The site on the KfrA N-terminal DNA-binding domain-containing protein from Roseateles poses a mixed chemical problem. A loop and its flanking helices present hydrophobic side chains right beside backbone amides and polar or charged groups, and a binder has to cover the former without leaving the latter short of partners. The binder here is a nanobody. All structures and outcomes below are computed, and it would take experiments to confirm them.

Target: MKPSKLRQLLAARTPAAPTPPPGPEQNARALIAAIDAGGIPLHPAKVNQIARELGLEVSRDDPVEATIARIRTRLAA

Starting nanobody: QLQLVESGGGLVQAGGSMRLSCAASRNFNLNGAGWHRQAPGKQRELVAKIVDERTYYADSVKGRFTISRDNTKNTVYLQMNSLKVEDTAVYYCAAANDLGVLVYWGQGTQVTVSS

The predicted pose of the binder on its target:
Amino acid sequence: MKPSKLRQLLAARTPAAPTPPPGPEQNARALIAAIDAGGIPLHPAKVNQIARELGLEVSRDDPVEATIARIRTRLAA
Amino acid sequence: QLQLVESGGGLVQAGGSMRLSCAASRNFNLNGAGWHRQAPGKQRELVAKIVDERTYYADSVKGRFTISRDNTKNTVYLQMNSLKVEDTAVYYCAAANDLGVLVYWGQGTQVTVSS
Repeated sequence: MKPSKLRQLLAARTPAAPTPPPGPEQNARALIAAIDAGGIPLHPAKVNQIARELGLEVSRDDPVEATIARIRTRLAA
Repeated sequence: QLQLVESGGGLVQAGGSMRLSCAASRNFNLNGAGWHRQAPGKQRELVAKIVDERTYYADSVKGRFTISRDNTKNTVYLQMNSLKVEDTAVYYCAAANDLGVLVYWGQGTQVTVSS
């Protein structure tokens, strides 16, 4: 069997890995990039919103630094 | 391009008061803003921040400094009372972007507290 036929069959059965969509991951990466550039995360509700859009469960009572750390871990996965 | 312009700095005697102002160059939502300072030979440190009516102060300034804002004037203020020589620093205004991160900075204004 030629390699191109096997590749076609695998593509049909296995969804192609999604390209990162614009949106939640891009917002999260922009948040982390701003912090790494020396920006200071000021607004816990915005951080929590970004985390929730990544699928993290966060509470308003969580320290903002802890939520940022969880976002970093999620983006590295 | 958002610009932040600080004013109100200068020389003041210990025990005195001073009010800093930070005006945005255009209409901008200042729901997230803060003041930082950098003393000679030290790293820049957060002094005060305001987010959605909630305020935070560094322990060294609690009870002496008050941050406030007037969104109709696109202005954030820092009222500094009972000033100490240790408060001598360049004070920087900062404002948050749409992601809630302080990324816009003013040029800084010198505050000098003499004994």

Numbering runs sequentially along each chain and follows no antibody scheme. At the start, the nanobody's CDR3 lies along the target loop, where its Gly100 and Leu102 form main-chain hydrogen bonds, while CDR2 meets the target's Leu42 and His43. Each variant is made from the best design so far, the template, and compared with it.

## G32E, V51W and L99D

With G32E, V51W and L99D, one in each CDR, the variant underperforms the starting design by a wide margin in silico. Originally, Gly32 grazes the target's Leu42, Val51 rests against its Leu42 and His43, and Leu99 covers its Asn27, Ala30 and Leu31. The variant cannot be placed reliably. Adding charge and bulk to largely nonpolar contacts is a plausible cause, but the three effects cannot be separated.

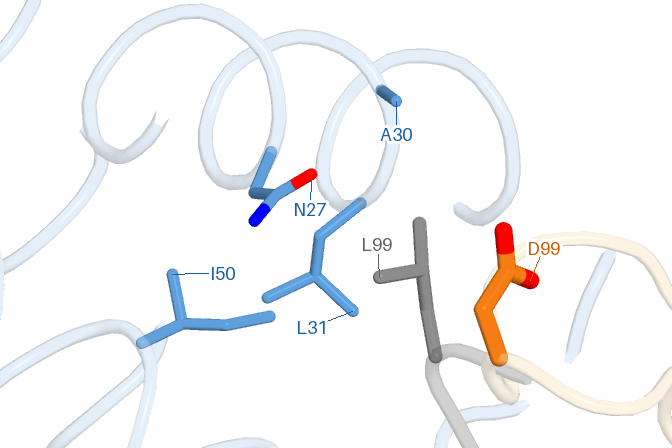
L99D laid onto the earlier pose, with the old side chain gray, the new one orange, and target Asn27, Ala30, Leu31 and Ile50 blue. Only one of the repeated predictions is pictured each time, with dashes for its possible hydrogen bonds; only those that persist from model to model count as bonds in the text.

## L99Y

L99Y, in CDR3, outperforms the starting design in silico. Tyrosine keeps leucine's contacts with the target's Asn27, Ala30 and Leu31 and also reaches its Ile50, so the ring may cover this helical surface more fully here. Tyr99 enters the template.

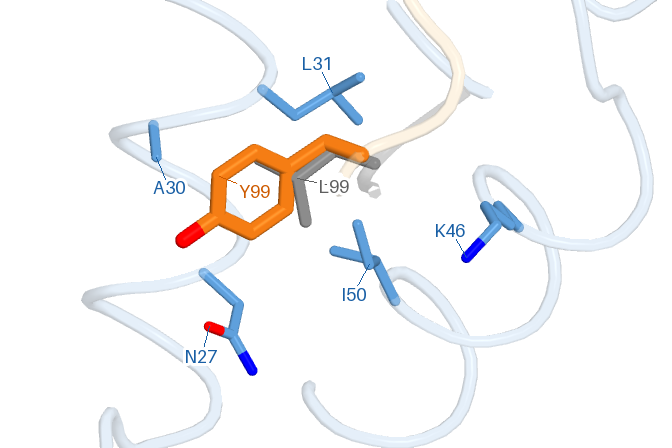
L99Y with target Asn27, Ala30, Leu31, Lys46 and Ile50.

## L30D

The CDR1 mutation L30D outperforms the template in silico and is carried forward. Leu30 has no consistent contact with the target, and Asp30 only brushes the target's His43. Next door, however, the binder's Asn31 gains a hydrogen bond to target Lys46. The benefit may be indirect, with the acid settling CDR1 or complementing the lysine's charge from a distance.

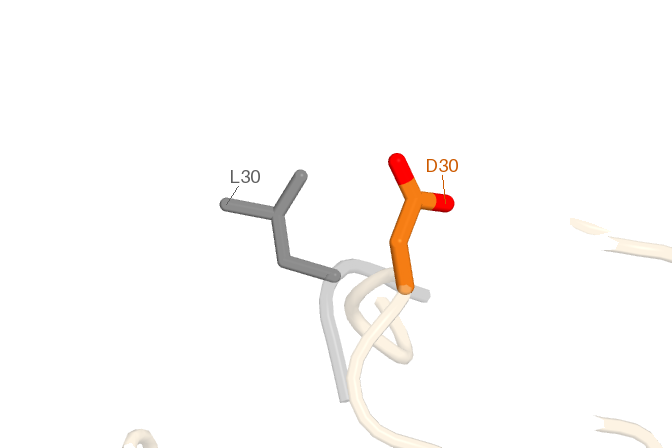
L30D, with no target residue near enough to be drawn.

## Y99N

In silico, Y99N greatly underperforms the template. Where Tyr99 spans the target's Asn27, Ala30 and Leu31, asparagine reaches only Leu31. A short, polar amide is probably a poor cover for this mostly hydrophobic patch.

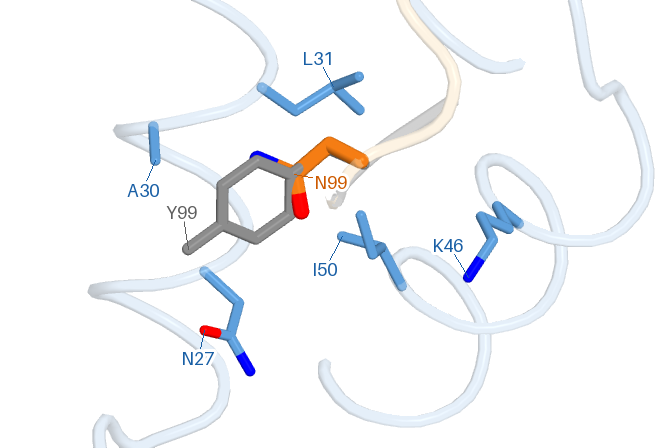
Y99N beside target Asn27, Ala30, Leu31, Lys46 and Ile50.

## D30W

The D30W variant underperforms in silico. Aspartate's light touch on target His43 disappears, and the indole finds no lasting partner. Target Lys46 loses its hydrogen bond to the binder's Asn31 and gains one to the backbone of the binder's Asp98. As with the original leucine, hydrophobic bulk seems less useful here than an acid.

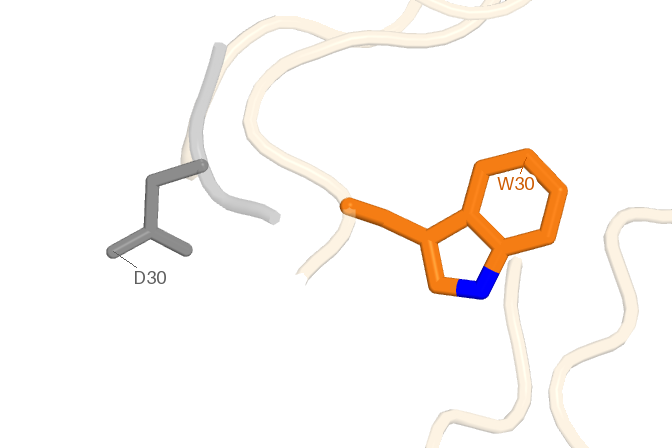
D30W, with the old binder laid onto the new pose and no target residue close enough to draw.

## G100L

G100L, in CDR3, underperforms the template heavily in silico. Gly100 hydrogen-bonds, backbone to backbone, with the target's Leu42 and His43. Leucine keeps the Leu42 bond and leans against target Lys46, but gives up the His43 bond. Other binder residues suffer too: Asn31 loses its bond to target Lys46, Val51 parts from target His43, and Tyr99 from target Leu31. A side chain here appears to disturb how the loops sit.

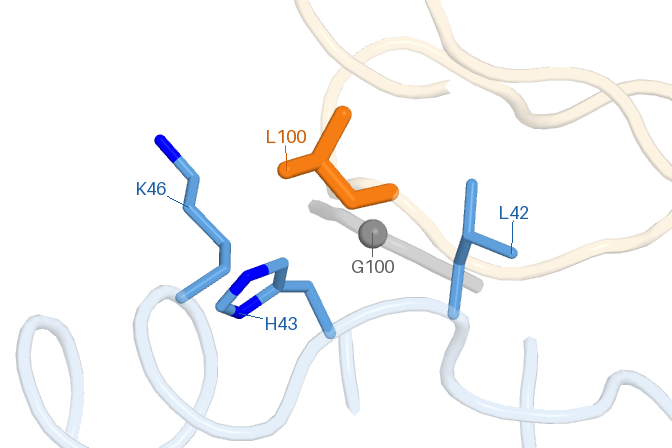
G100L with target Leu42, His43 and Lys46.

## D30R, N31D and L102I

Together, D30R, N31D and L102I greatly underperform in silico. Arg30 loses aspartate's slight contact with target His43. Asp31 trades asparagine's hydrogen bond to target Lys46 for a salt bridge and also touches that histidine. In CDR3, Ile102 reproduces leucine's backbone bond to target Ile40 and its contacts with target Ile40 and Leu42. Suspicion therefore falls on the CDR1 pair, though this variant isolates neither.

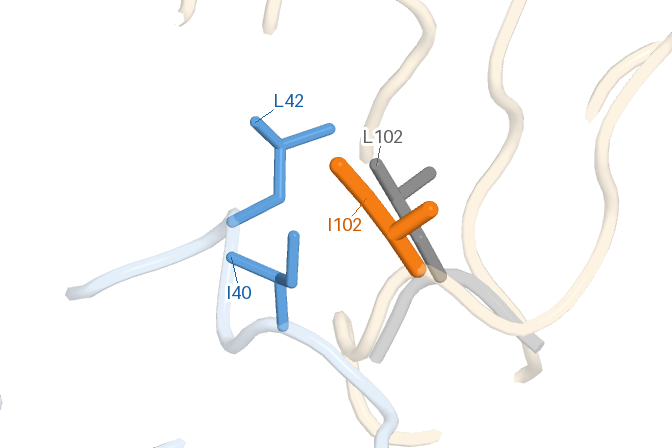
L102I against target Ile40 and Leu42.

## V51N

With V51N in CDR2, the design underperforms by a large margin in silico. Val51 sits against the target's Leu42 and His43, whereas the asparagine variant has no dependable binding mode. The side chains are similar in size, so polarity is the likely problem: an amide is costly to bury without hydrogen-bond partners.

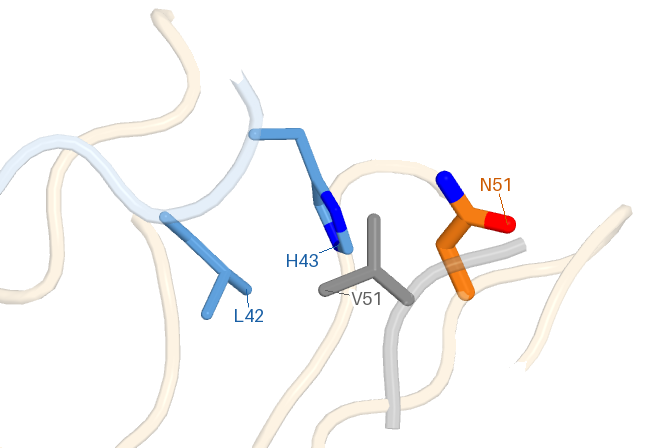
V51N near target Leu42 and His43.

## Y99T

Y99T underperforms the template in silico. Threonine retains tyrosine's contacts with the target's Ala30 and Leu31 but no longer reaches its Asn27. The setback is smaller than with asparagine, perhaps because threonine's methyl group preserves some nonpolar coverage.

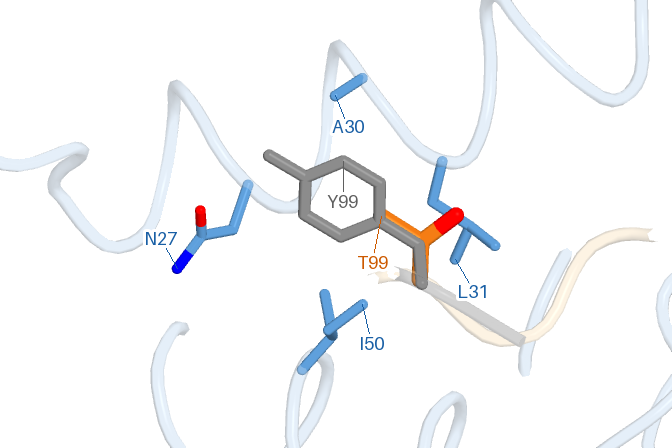
Y99T with target Asn27, Ala30, Leu31 and Ile50.

## G100Y

The variant carrying G100Y underperforms in silico. Tyrosine lies against the target's His43 and Lys46 and keeps the backbone bond to its Leu42, but glycine's bond to His43 goes. So do the binder's Asn31 bond to target Lys46 and its Tyr99 contact with target Leu31. Tyrosine costs less than the smaller leucine, so the ring's own contacts may partly repay the disruption.

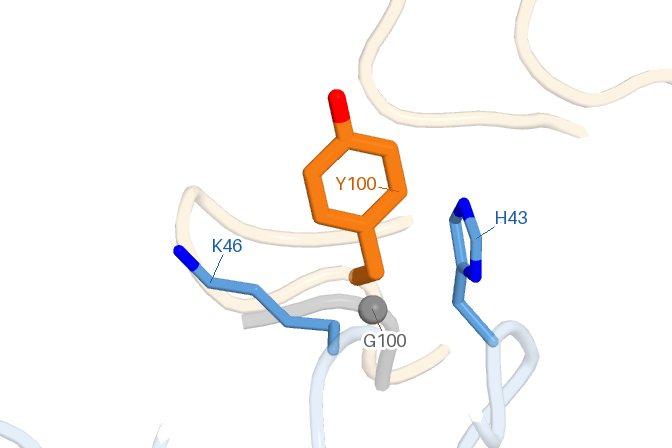
G100Y beside target His43 and Lys46.

## D30R, A33M and L102E

Combining D30R, A33M and L102E gives a variant that severely underperforms in silico. In the template, Asp30 and Ala33 of CDR1 just reach the target's His43 and Leu42, respectively, while Leu102 nestles against its Ile40 and Leu42. No trustworthy complex emerges for the variant. A carboxylate facing those aliphatic side chains looks unfavorable, but the other mutations could contribute.

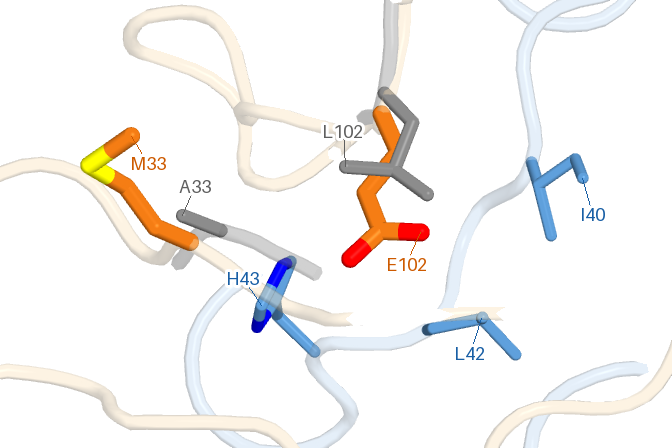
L102E and A33M with target Ile40, Leu42 and His43.

## L102R

L102R on its own underperforms the template by a long way in silico. Leucine's backbone bond to target Ile40 and its fit against target Ile40 and Leu42 give way to an uncertain placement of the whole nanobody. This hydrophobic patch presumably cannot compensate a charged group for the water it would have to shed.

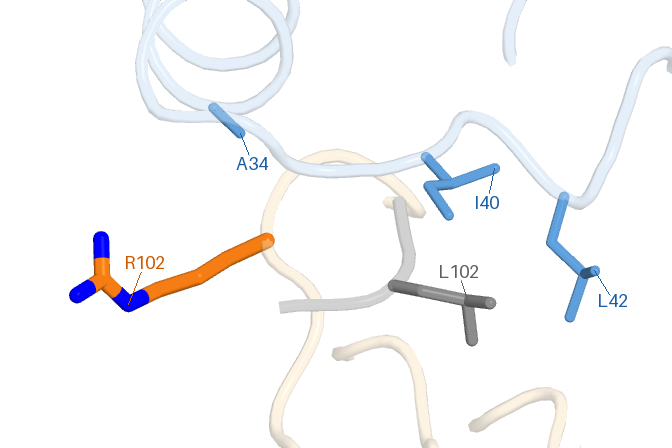
L102R laid onto the earlier pose, with target Ala34, Ile40 and Leu42.

## N31D

Made alone, N31D greatly underperforms in silico. Asn31 touches and hydrogen-bonds to target Lys46, and Asp31 forms a salt bridge with it instead. The binder's Asp98 backbone also gains a bond to that lysine, while its Tyr99 loses contact with target Leu31. These changes do not readily explain so large a drop, and a modelled salt bridge is evidently no guarantee of improvement. N31D could account for much of the earlier result with D30R and L102I.

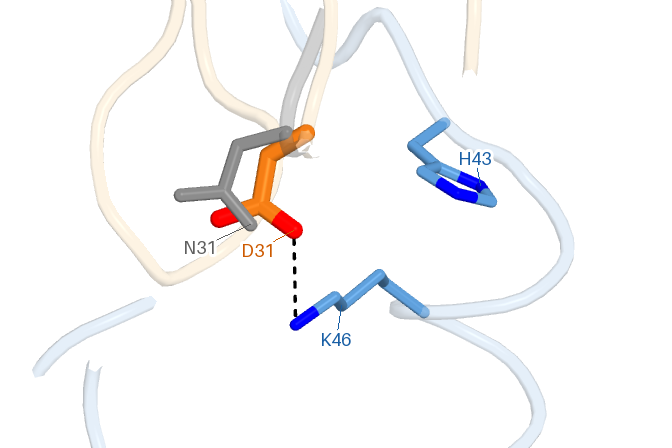
N31D with target His43 and Lys46, the old binder laid onto the new pose.

## D30F, V51T and D52Y

In silico, the combination of D30F, V51T and D52Y underperforms sharply. All three original residues meet the target's His43: Asp30 skims it, Val51 lies against it and the adjacent Leu42, and Asp52 in CDR2 hydrogen-bonds to it. The variant's orientation is too uncertain to read contacts from. Remodelling the histidine's surroundings may be responsible, but no single mutation can be blamed.

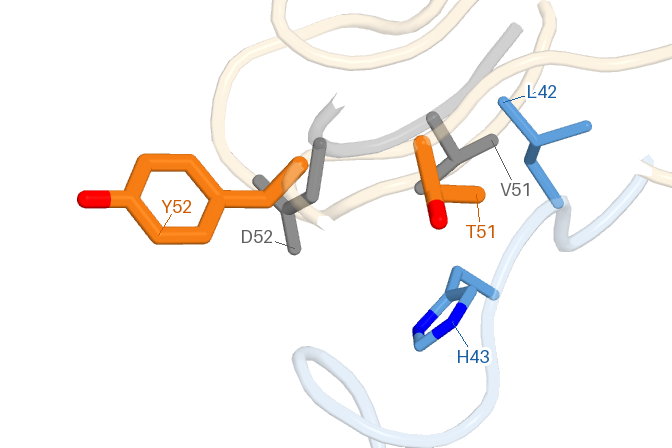
V51T and D52Y near target Leu42 and His43.

## D98Y, Y99F and L102E

The CDR3 mutations D98Y, Y99F and L102E underperform the template by a wide margin in silico. Beforehand, Asp98 grazes the target's Lys46, Tyr99 covers its Asn27, Ala30 and Leu31, and Leu102 meets its Ile40 and Leu42. Afterwards there is no convincing docked arrangement. Every variant with a charge at binder position 102 shares this fate, which points to the glutamate without isolating it.

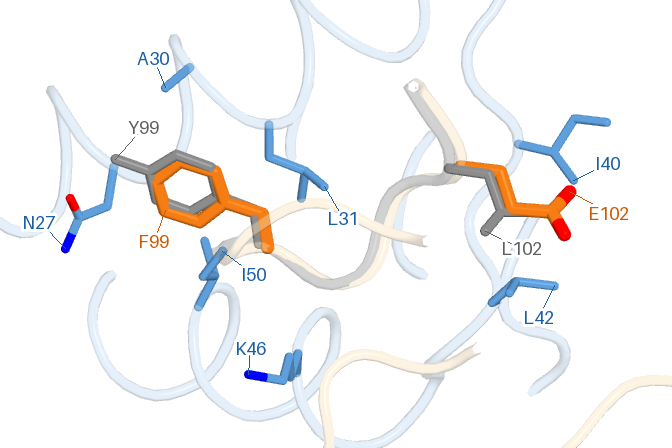
Y99F and L102E with target Asn27, Ala30, Leu31, Ile40, Leu42, Lys46 and Ile50.

## N31G, V51I and Y56D

With N31G, V51I and Y56D, the variant outperforms the template in silico, and all three are kept. Gly31 gives up asparagine's hydrogen bond to target Lys46 and only skims the target's Leu42, His43 and Lys46. The lysine now forms a salt bridge with the binder's Asp30 and a hydrogen bond with its Asp98 backbone. Ile51 keeps valine's contact with target His43 but not Leu42, and neither Tyr56 nor Asp56 engages the target steadily. Removing the side chain at 31 may let Asp30 reach the lysine, although the credit belongs to the set.

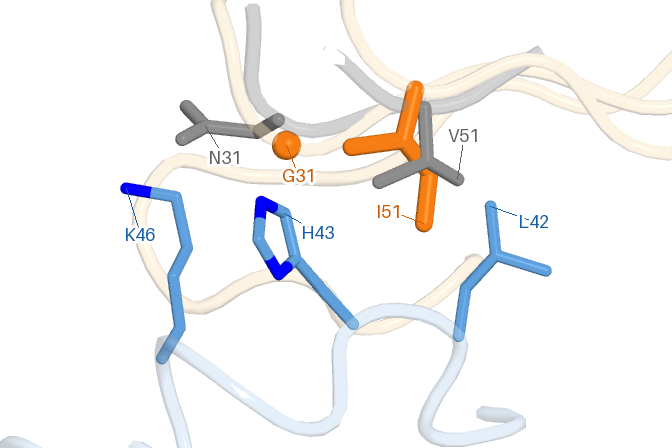
N31G and V51I with target Leu42, His43 and Lys46.

## Y99L

The reversion Y99L performs about level with the template in silico, so Tyr99 stays. In this template, tyrosine hydrogen-bonds to the target's Asn27 as well as covering its Asn27, Ala30 and Leu31. Leucine touches only the latter two, and the binder's Arg54 comes near the like-charged target Arg60. The contacts do not explain the tie, which suggests that tyrosine's earlier advantage depends on the surrounding sequence.

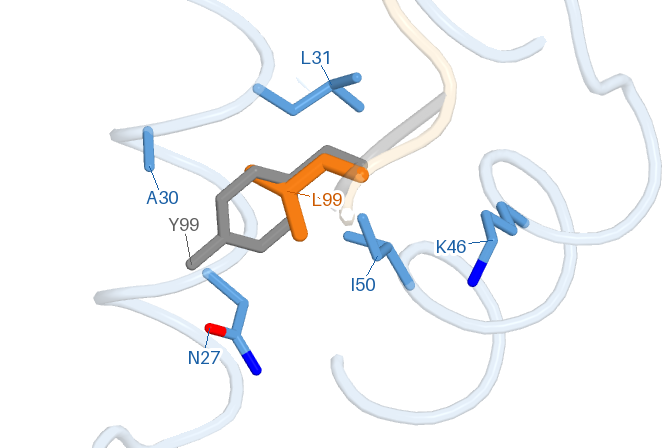
Y99L beside target Asn27, Ala30, Leu31, Lys46 and Ile50.

## A33F

A33F, in CDR1, underperforms the template in silico. Alanine and phenylalanine both make only glancing contact with target Leu42, so the interface offers no clear reason. The ring may crowd the nanobody's own residues while gaining nothing from the target.

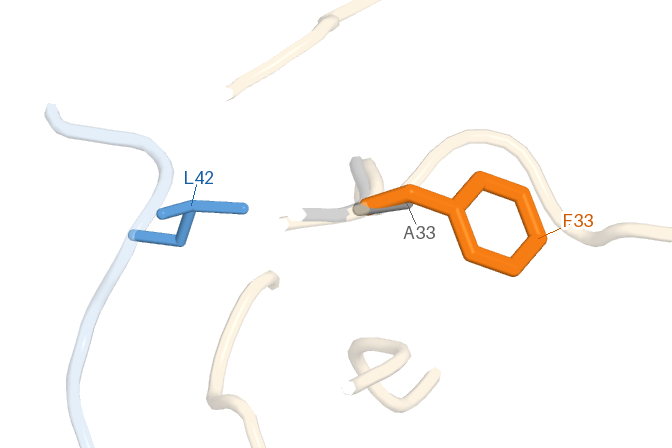
A33F next to target Leu42.

## What this target wants

The best design carries L30D, N31G, V51I, Y56D and L99Y. It far outperforms the starting nanobody in silico, and its interface is predicted with confidence.

Final nanobody: QLQLVESGGGLVQAGGSMRLSCAASRNFNDGGAGWHRQAPGKQRELVAKIIDERTDYADSVKGRFTISRDNTKNTVYLQMNSLKVEDTAVYYCAAANDYGVLVYWGQGTQVTVSS

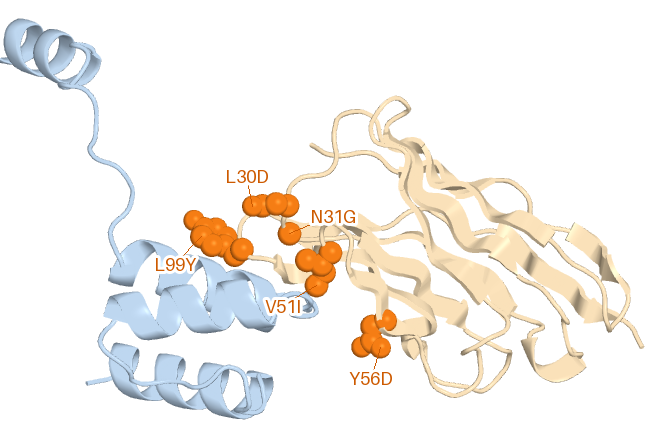
The final complex, with the target pale blue, the binder pale orange and the side chains that differ from the start as orange spheres.

The predictions favor a CDR3 that pairs its backbone with the target loop and surrounds those bonds with hydrophobic side chains. Binder position 100 does best as glycine, bonded to target Leu42 and His43. Position 102 suits leucine, against target Ile40 and Leu42, and position 99 suits a sizeable residue with nonpolar surface, tyrosine or leucine, over target Ala30 and Leu31.

The binder's Val101 contacts target Ala34, Ile35 and Gly39 through Pro41, its framework Trp105 meets target Ile40, and its Lys49 touches target Leu42 and bonds to that residue's backbone. None of these binder positions is varied, so their importance is inferred from structure alone.

Around this core, the predictions favor valine or isoleucine at binder position 51, beside target His43, and aspartate at 30, which pairs with target Lys46 in the design carrying Gly31. They disfavor, on the binder, charge at 102, short polar residues at 99, asparagine at 51, bulk at 30, 33 or 100, and aspartate at 31, despite the salt bridge it can form.